Scientist: The target is a PadR family transcriptional regulator from Ignisphaera aggregans.

Target sequence: MRPIDRGLAKAFVLRILVEGPMHGYGIMKRVREITGFVPSPGHIYLLLRKLEREGLVEVSLSYIGGRRVKIYRLSDRGREFLEDNKDLLKQFDVYVERFRKAREIELHKLFKTIHSIFESLDRIPSDKMEAIKEAVNDFIKRVNRIVGE

Starting minibinder: MNYFLFFYFYYLLDKLISAGDDDEKQKYYFKKMRDVVKQFKKEDGKSDGYKELKLFYKFYYLLYNDDEDFPDFLDD

Folding the sequences together gives this model.
């Protein structure tokens, strides 16, 4: 049995800590800002505990507003782990930026429409099939003109 | 490559992000995304498209529900 490969998620969180030491809430805020995803606090703290156990982050206690708060910072081994995963992070960054751009021009709505057509093909009458074909061809021509020029 | 599954995954990822902190919606979309990646593995498991979808799914899933010894059910 092989445990799930956590290398990218670990490297991503460690890279946030290159910005400086921060508490868990700060890390979660940066995750949300970069990925758009709202992580569960409990699950992020599980990942942070794993990073500490592996020596990839160091944890200190600080006293802020009358409460003790864990401050996470990148260790020397954590910096080595980041360097070892630099290409994986770069590849992920390319995918994320492409996804972000796709959302900006609303391609996600196009993907939904395509999926809906595909799921209903057996129920679309022939006159509507021809109309959809014409719309698809027009879209292809218009977009190819924009992109190809 | 199965472009229909590939693009549908990205639709689901957008819905996951749009769910905000709604755990029931997050759970629903993770389940849908998992099913797409499993089907994509069956049809195109050696493709760069599968590698990309698997990478995205694992990344987001570990931010949602990371168990210390969670098995990688997408590996052979």
């Amino acid at each position: 049995m092989r445990p799930i490969d956590r290398g990218l998620a670990k490297a991503f969180v460690l890279r946030i800590l290159v910005e400086g030491p921060m508490h868990g809430y700060g890390i979660m805020k940066r995750v949300r800002e970069i990925t758009g995803f709202v992580p569960s606090p409990g699950h992020i703290y599980l990942l942070l505990r794993k990073l500490e156990r592996e020596g990839l982050v160091e944890v200190s206690l600080s006293y802020i507003g009358g409460r003790r708060v864990k401050i996470y910072r990148l260790s020397d081994r954590g910096r080595e782990f980041l360097e070892d995963n630099k290409d994986l992070l770069k590849q992920f960054d390319v995918y994320v930026e492409r996804f972000r751009k796709a959302r900006e021009i609303e391609l996600h709505k196009l993907f939904k429409t395509i999926h809906s057509i595909f799921e209903s093909l057996d129920r679309i009458p022939s006159d509507k099939m021809e109309a959809i074909k014409e719309a698809v061809n027009d879209f292809i021509k218009r977009v190819n003109r924009i992109v190809g020029e | 490559m199965n472009y229909f599954l590939f693009f549908y995954f990205y639709y689901l990822l957008d819905k996951l992000i749009s769910a905000g902190d709604d755990d029931e919606k997050q759970k629903y979309y993770f389940k849908k995304m998992r099913d797409v990646v499993k089907q994509f593995k069956k049809e195109d498991g050696k493709s760069d498209g599968y590698k990309e979808l698997k990478l995205f799914y694992k990344f987001y899933y570990l931010l949602y529900n990371d168990d210390e010894d969670f098995p990688d059910f997408l590996d052979d």

Colleague: All structures and binding effects here are computer predictions, not measurements.

Scientist: What happens to the binder with glutamine in place of both Leu62 and Tyr64, and leucine in place of Pro71?

Colleague: The mutant is predicted to be harmless but no better, so the baseline stays. Both glutamines add hydrogen bonds to the target's backbone, perhaps offsetting lost contacts with its Met1, Val38 and His43.

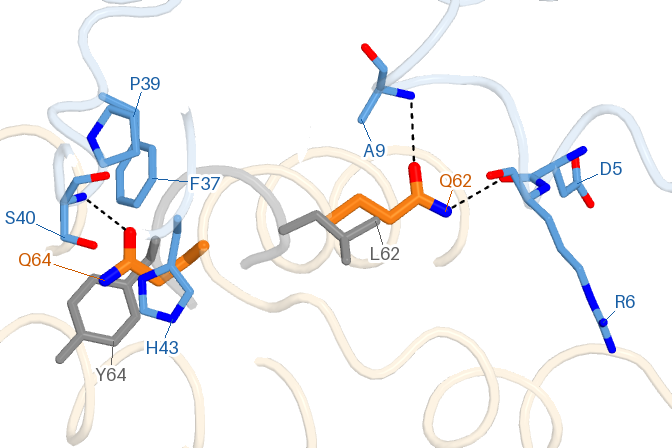
Glutamines at 62 and 64 near Ala9 and Ser40, with old side chains gray, new ones orange and target residues blue. These views use one predicted model apiece and draw its polar contacts as dashes; the text goes by what most predictions agree on, which may be fewer bonds.

Scientist: Phenylalanine in place of Leu16, leucine of Glu52, histidine of Leu62 and tyrosine of Leu63?

Colleague: A large predicted loss, with no reliable binding arrangement. Leu16 and Leu63 lay against the target's Phe37, where rings might crowd, and leucine cannot keep Glu52's salt bridge to target Arg98.

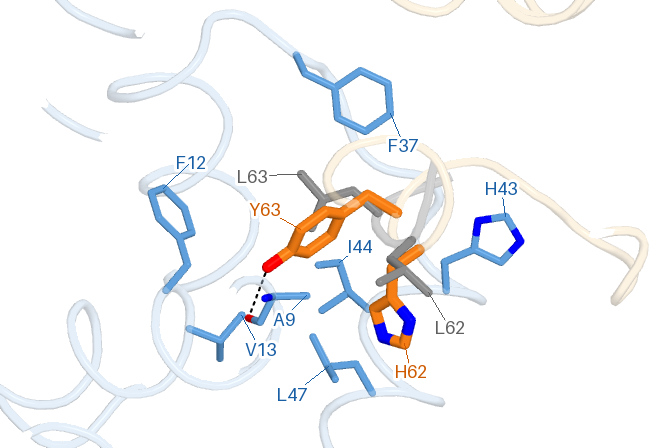
Tyr63 and His62 near the target's Ala9, Phe37 and Ile44.

Scientist: Just tyrosine in place of Glu52?

Colleague: Predicted affinity decreases sharply, and the binder's placement becomes uncertain. Glutamate both rested on the target's Tyr95 and paired with Arg98; a bulky, neutral ring probably cannot do both jobs.

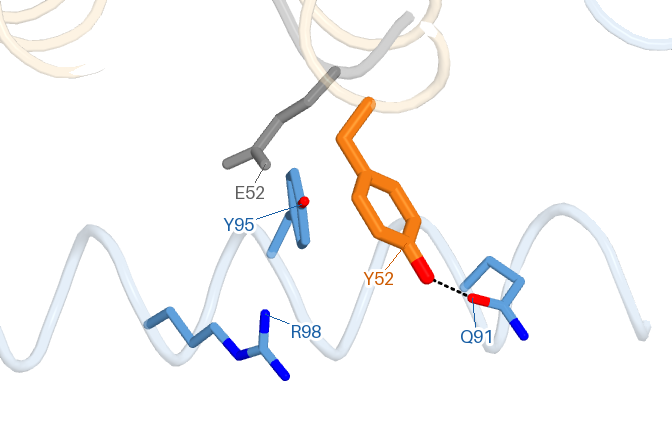
Tyr52 near the target's Tyr95 and Arg98.

Scientist: Glutamate in place of Leu13, alanine of Gly20 and methionine of Phe59?

Colleague: This is expected to hurt badly, leaving no trustworthy complex. Leu13 touched the target's Phe99, an unwelcoming neighbour for a charge, and Phe59 filled a pocket of Leu8, Ala9, Phe12, Thr35 and Phe92. Either swap could be responsible.

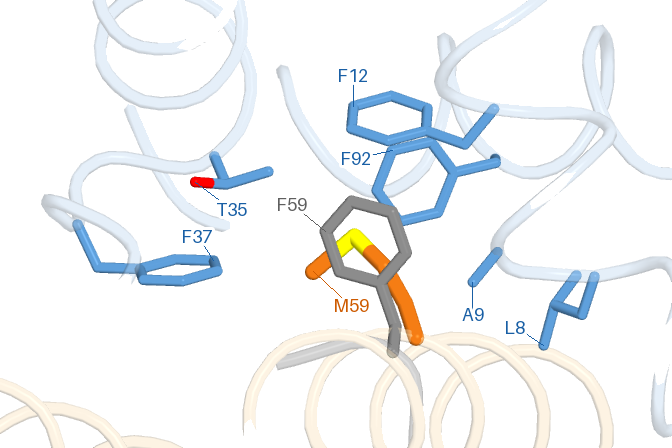
Met59 among the target's Leu8, Phe12 and Phe92.

Scientist: Alanine in place of Asp21, isoleucine of Lys58 and phenylalanine of Tyr60?

Colleague: A predicted gain, and this becomes the baseline. Position 58 moves from the target's Ile4 to Asp5, which also pairs with binder Lys54. Phe60 stays against target Thr35 and Phe37 without tyrosine's hydrogen bond, while Ala21 only grazes Val38. No single swap can be credited.

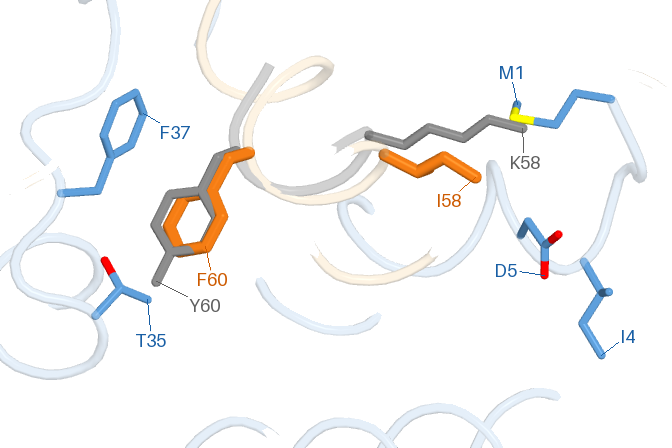
Phe60 and Ile58 near the target's Asp5, Thr35 and Phe37.

Scientist: Tyrosine in place of both Phe7 and Phe56, and isoleucine of Leu63?

Colleague: The modelled interface deteriorates. The tyrosines keep their contacts and add some, but position 63 trades the target's Phe37 and a backbone hydrogen bond with Ser40 for Ala9 and Ile44. Binder Phe30 also leaves Phe37, so weaker coverage of that ring may be the cost.

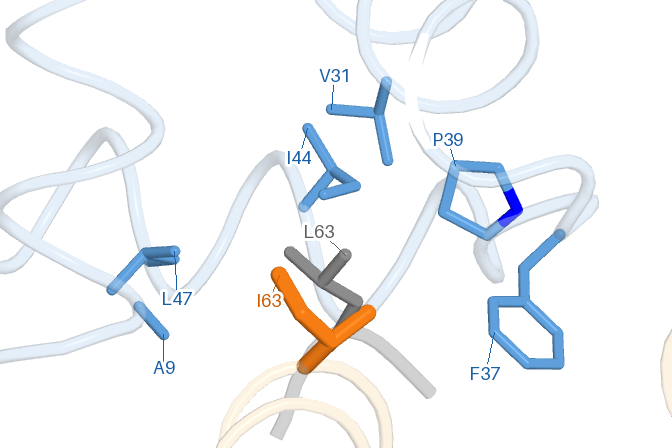
Ile63 near the target's Ala9, Phe37 and Ile44.

Scientist: Glutamate in place of Asp14, valine of Phe59, tyrosine of Phe70 and methionine of Leu74?

Colleague: Together they are predicted to be harmful. Glu14 preserves the salt bridge to target Arg103, but Tyr70 loses Met1, and Val59 no longer reaches Ala9 or Thr35. Valine may underfill the pocket.

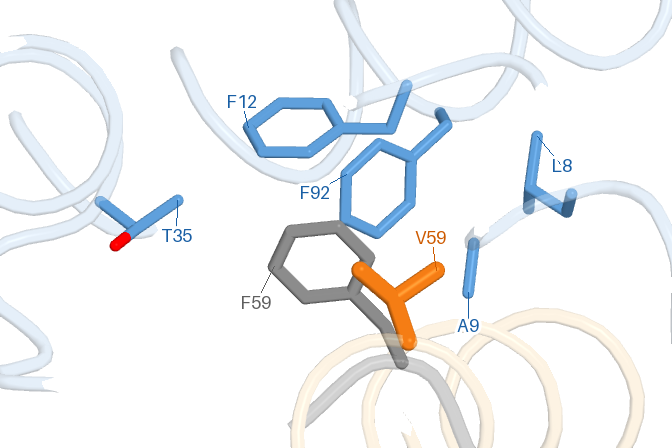
Val59 among the target's Leu8, Phe12 and Phe92.

Scientist: Arginine in place of both Phe4 and Glu52, and glutamate of Asp75?

Colleague: Predicted affinity decreases. Arg52 puts a positive charge beside the target's Arg98, likely turning attraction into repulsion. Arg4 also loses target Ile114, and Glu75 releases Met1.

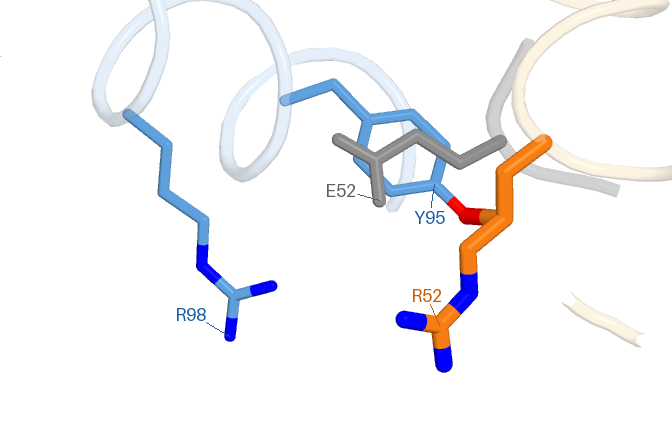
Arg52 near the target's Tyr95 and Arg98.

Scientist: Only tyrosine in place of Phe30?

Colleague: That is expected to hurt. Phenylalanine sat against the target's Phe37, whereas tyrosine makes no lasting contact, and binder Phe60 slips off Thr35. The added hydroxyl seems poorly suited to this nonpolar cluster.

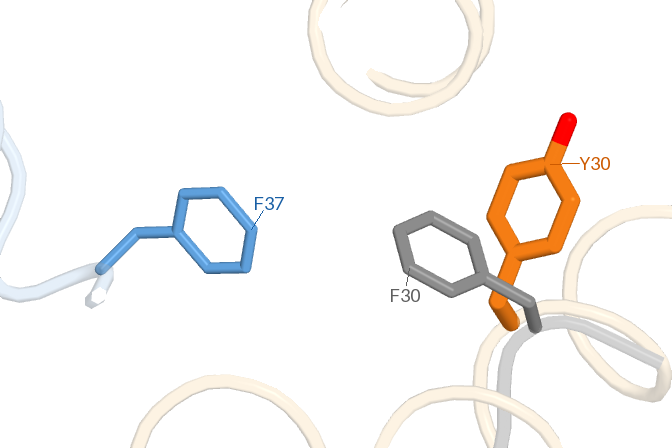
Tyr30 and the target's Phe37.

Scientist: Valine in place of Phe4, leucine of Phe56 and serine of Asp66?

Colleague: No real predicted change, so the baseline stands. Val4 still touches the target's Phe118, and Leu56 keeps Phe92 and Tyr95, though not Val96. Smaller hydrophobic groups apparently suffice here. Ser66 retains a backbone hydrogen bond to His43, which needs no particular side chain.

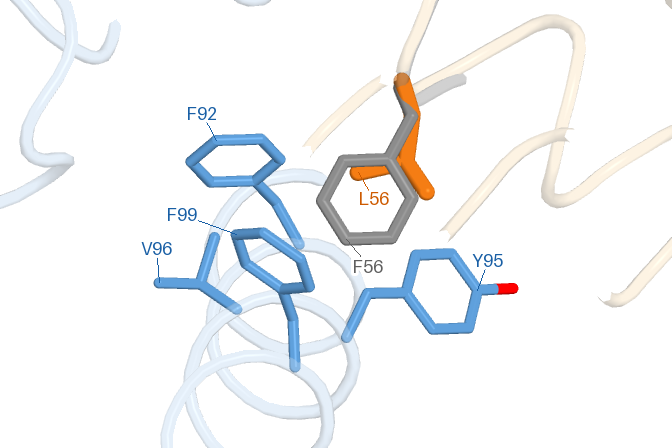
Leu56 near the target's Phe92, Tyr95 and Val96.

Scientist: Valine in place of Leu13, glycine of Ser18 and glutamate of Asp75?

Colleague: A predicted loss. Val13 keeps the target's Phe99, and Glu75 exchanges Met1 for a salt bridge with Arg6, but binder Tyr10 and Ile17 lose Phe111 and Phe37. Valine and glycine are weaker helix formers, so the first helix may loosen.

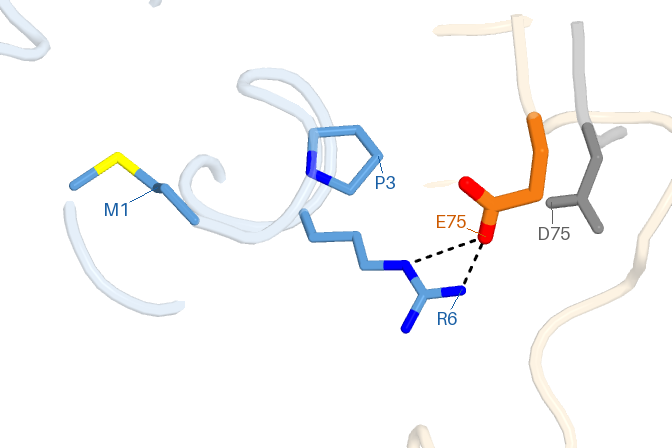
Glu75 near the target's Met1 and Arg6.

Scientist: Leucine in place of Pro71, by itself?

Colleague: The modelled interface improves, giving a new baseline. Proline had no stable contact; leucine lies against the target's Arg6 and hydrogen-bonds to it through the binder's backbone. Binder Glu68 gains salt bridges to Arg2 and Lys50 as other tail contacts go, suggesting the tail settles differently. The same swap made no lasting contact in the first mutant, so context seems to matter.

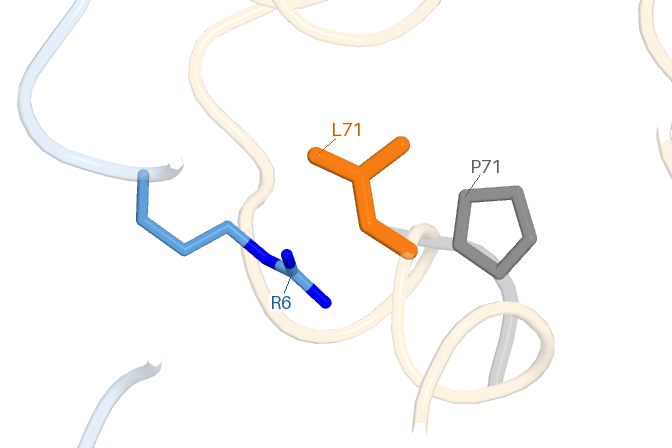
Leu71 and the target's Arg6, with the old binder overlaid on the new pose.

Scientist: Methionine in place of Phe4, glutamine of Glu52, glutamate of Lys54 and leucine of Phe59?

Colleague: The modelled interface deteriorates severely. Met4 touches the target's Ile114 and Phe118, but Gln52 loses the Arg98 bridge and Leu59 loses Thr35. Glu54 abandons Asp5 for Arg2, which binder Glu68 releases. These costs may add up.

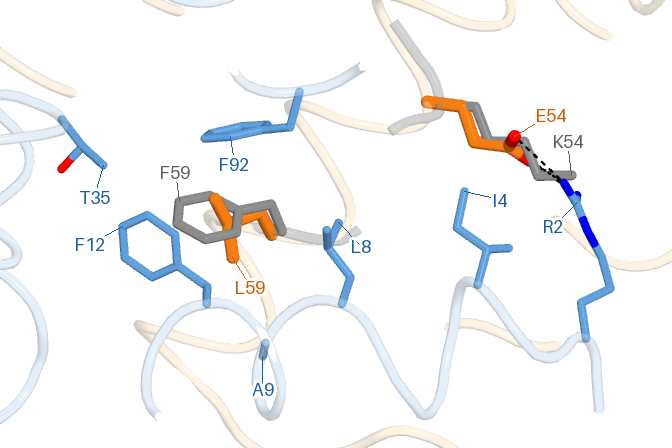
Leu59 and Glu54 near the target's Arg2, Phe12 and Thr35.

Scientist: Serine in place of Asn2, glycine of Phe7, phenylalanine of Tyr50 and glutamine of Leu62?

Colleague: Predicted affinity increases, and all four swaps enter the baseline. Leu62 merely leaned on the target's Arg6; glutamine's amide hydrogen-bonds to the backbone of Arg6 and Ala9. That could explain the gain, though the swap is never isolated. Gly7 nearly loses target Phe111, and positions 2 and 50 stay off the interface.

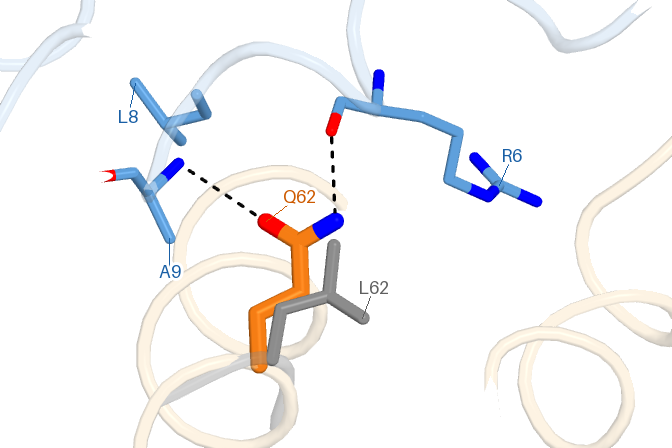
Gln62 near the target's Arg6 and Ala9.

Scientist: Aspartate in place of Lys31, proline of Asp48 and glutamine of Tyr64?

Colleague: These are predicted to be neutral and are not kept. Positions 31 and 48 contribute little or no contact. Gln64 adds packing on the target's Phe37 and His43, perhaps balancing binder Phe30 leaving Phe37 and Phe60 leaving Thr35.

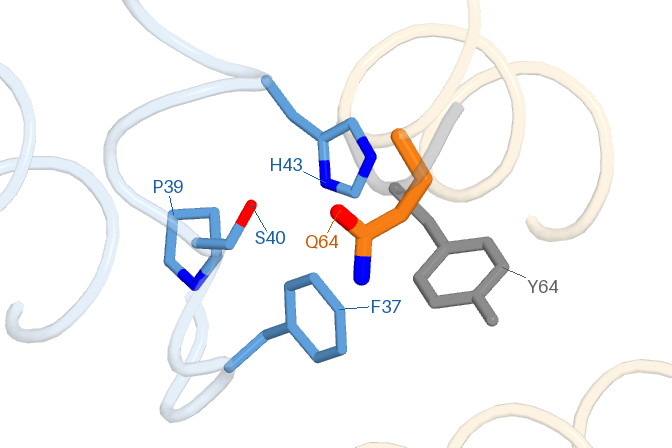
Gln64 near the target's Phe37 and His43.

Scientist: Aspartate in place of Phe59, arginine of Gln62 and phenylalanine of Leu63?

Colleague: A heavy predicted loss, without a credible docked structure. Aspartate would bury a charge in the hydrophobic pocket, Arg62 might repel the target's Arg6, and Phe63 could crowd Phe37.

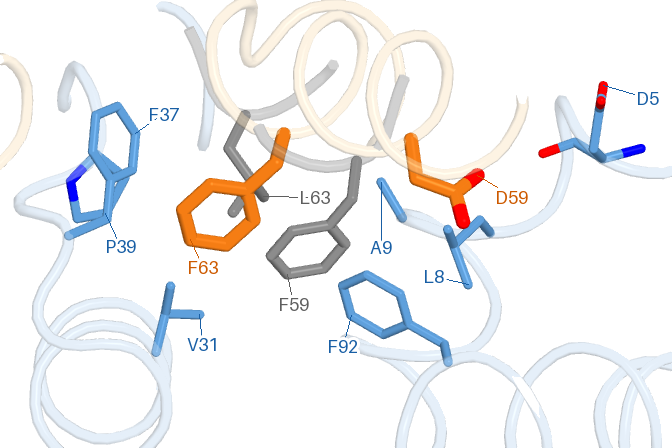
Phe63 and Asp59 near the target's Leu8, Phe37 and Phe92, overlaid on the earlier pose.

Scientist: Methionine in place of Leu13, tyrosine of Phe30, glutamate of Asp48 and threonine of Leu71?

Colleague: This mutant is predicted to be harmful. Met13 adds the target's Phe37, and Thr71 hydrogen-bonds to Arg6 but stops packing against it. Tyr30 again loses Phe37, making it a likely contributor given its effect alone.

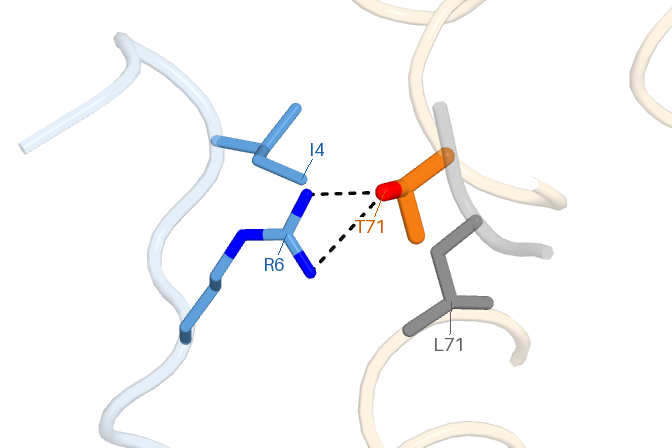
Thr71 near the target's Ile4 and Arg6.

Scientist: Which design is best overall?

Colleague: The last baseline, a large predicted gain over the start, with a confidently modelled interface. It carries Ser2, Gly7, Ala21, Phe50, Ile58, Phe60, Gln62 and Leu71.

Final sequence: MSYFLFGYFYYLLDKLISAGADDEKQKYYFKKMRDVVKQFKKEDGKSDGFKELKLFYIFFYQLYNDDEDFLDFLDD

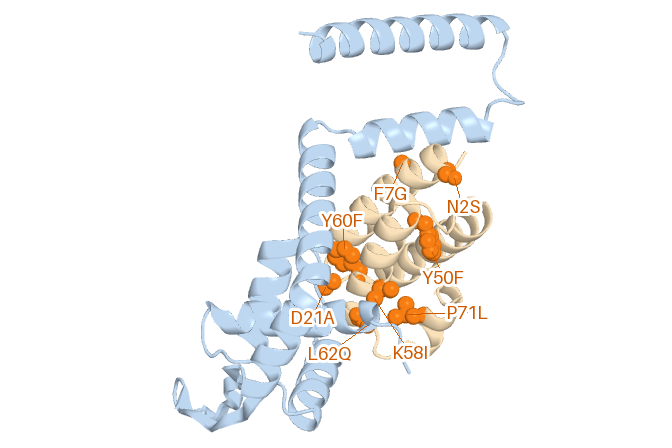
The final complex, with target pale blue, binder pale orange and changed side chains as orange spheres.

Scientist: What does this target want from a binder?

Colleague: The predictions favor a hydrophobic core edged with matched charges. Binder Phe59 fills the pocket around target Phe12 and Phe92, while Leu16, Phe30, Phe60 and Leu63 surround target Phe37. Binder Tyr10, Leu13 and Ile17 cover target Phe99, and positions 4 and 56 appear to accept smaller hydrophobic groups.

At the edges, they favor acids at binder 52 and 14 facing target Arg98 and Arg103, lysine at 54 facing Asp5, glutamine at 62 for backbone hydrogen bonds, and leucine at 71 against Arg6. They disfavor tyrosine at 30 and losing the negative charge at 52. Replacing Phe59 or Leu63 also looks risky, although those swaps always come with others.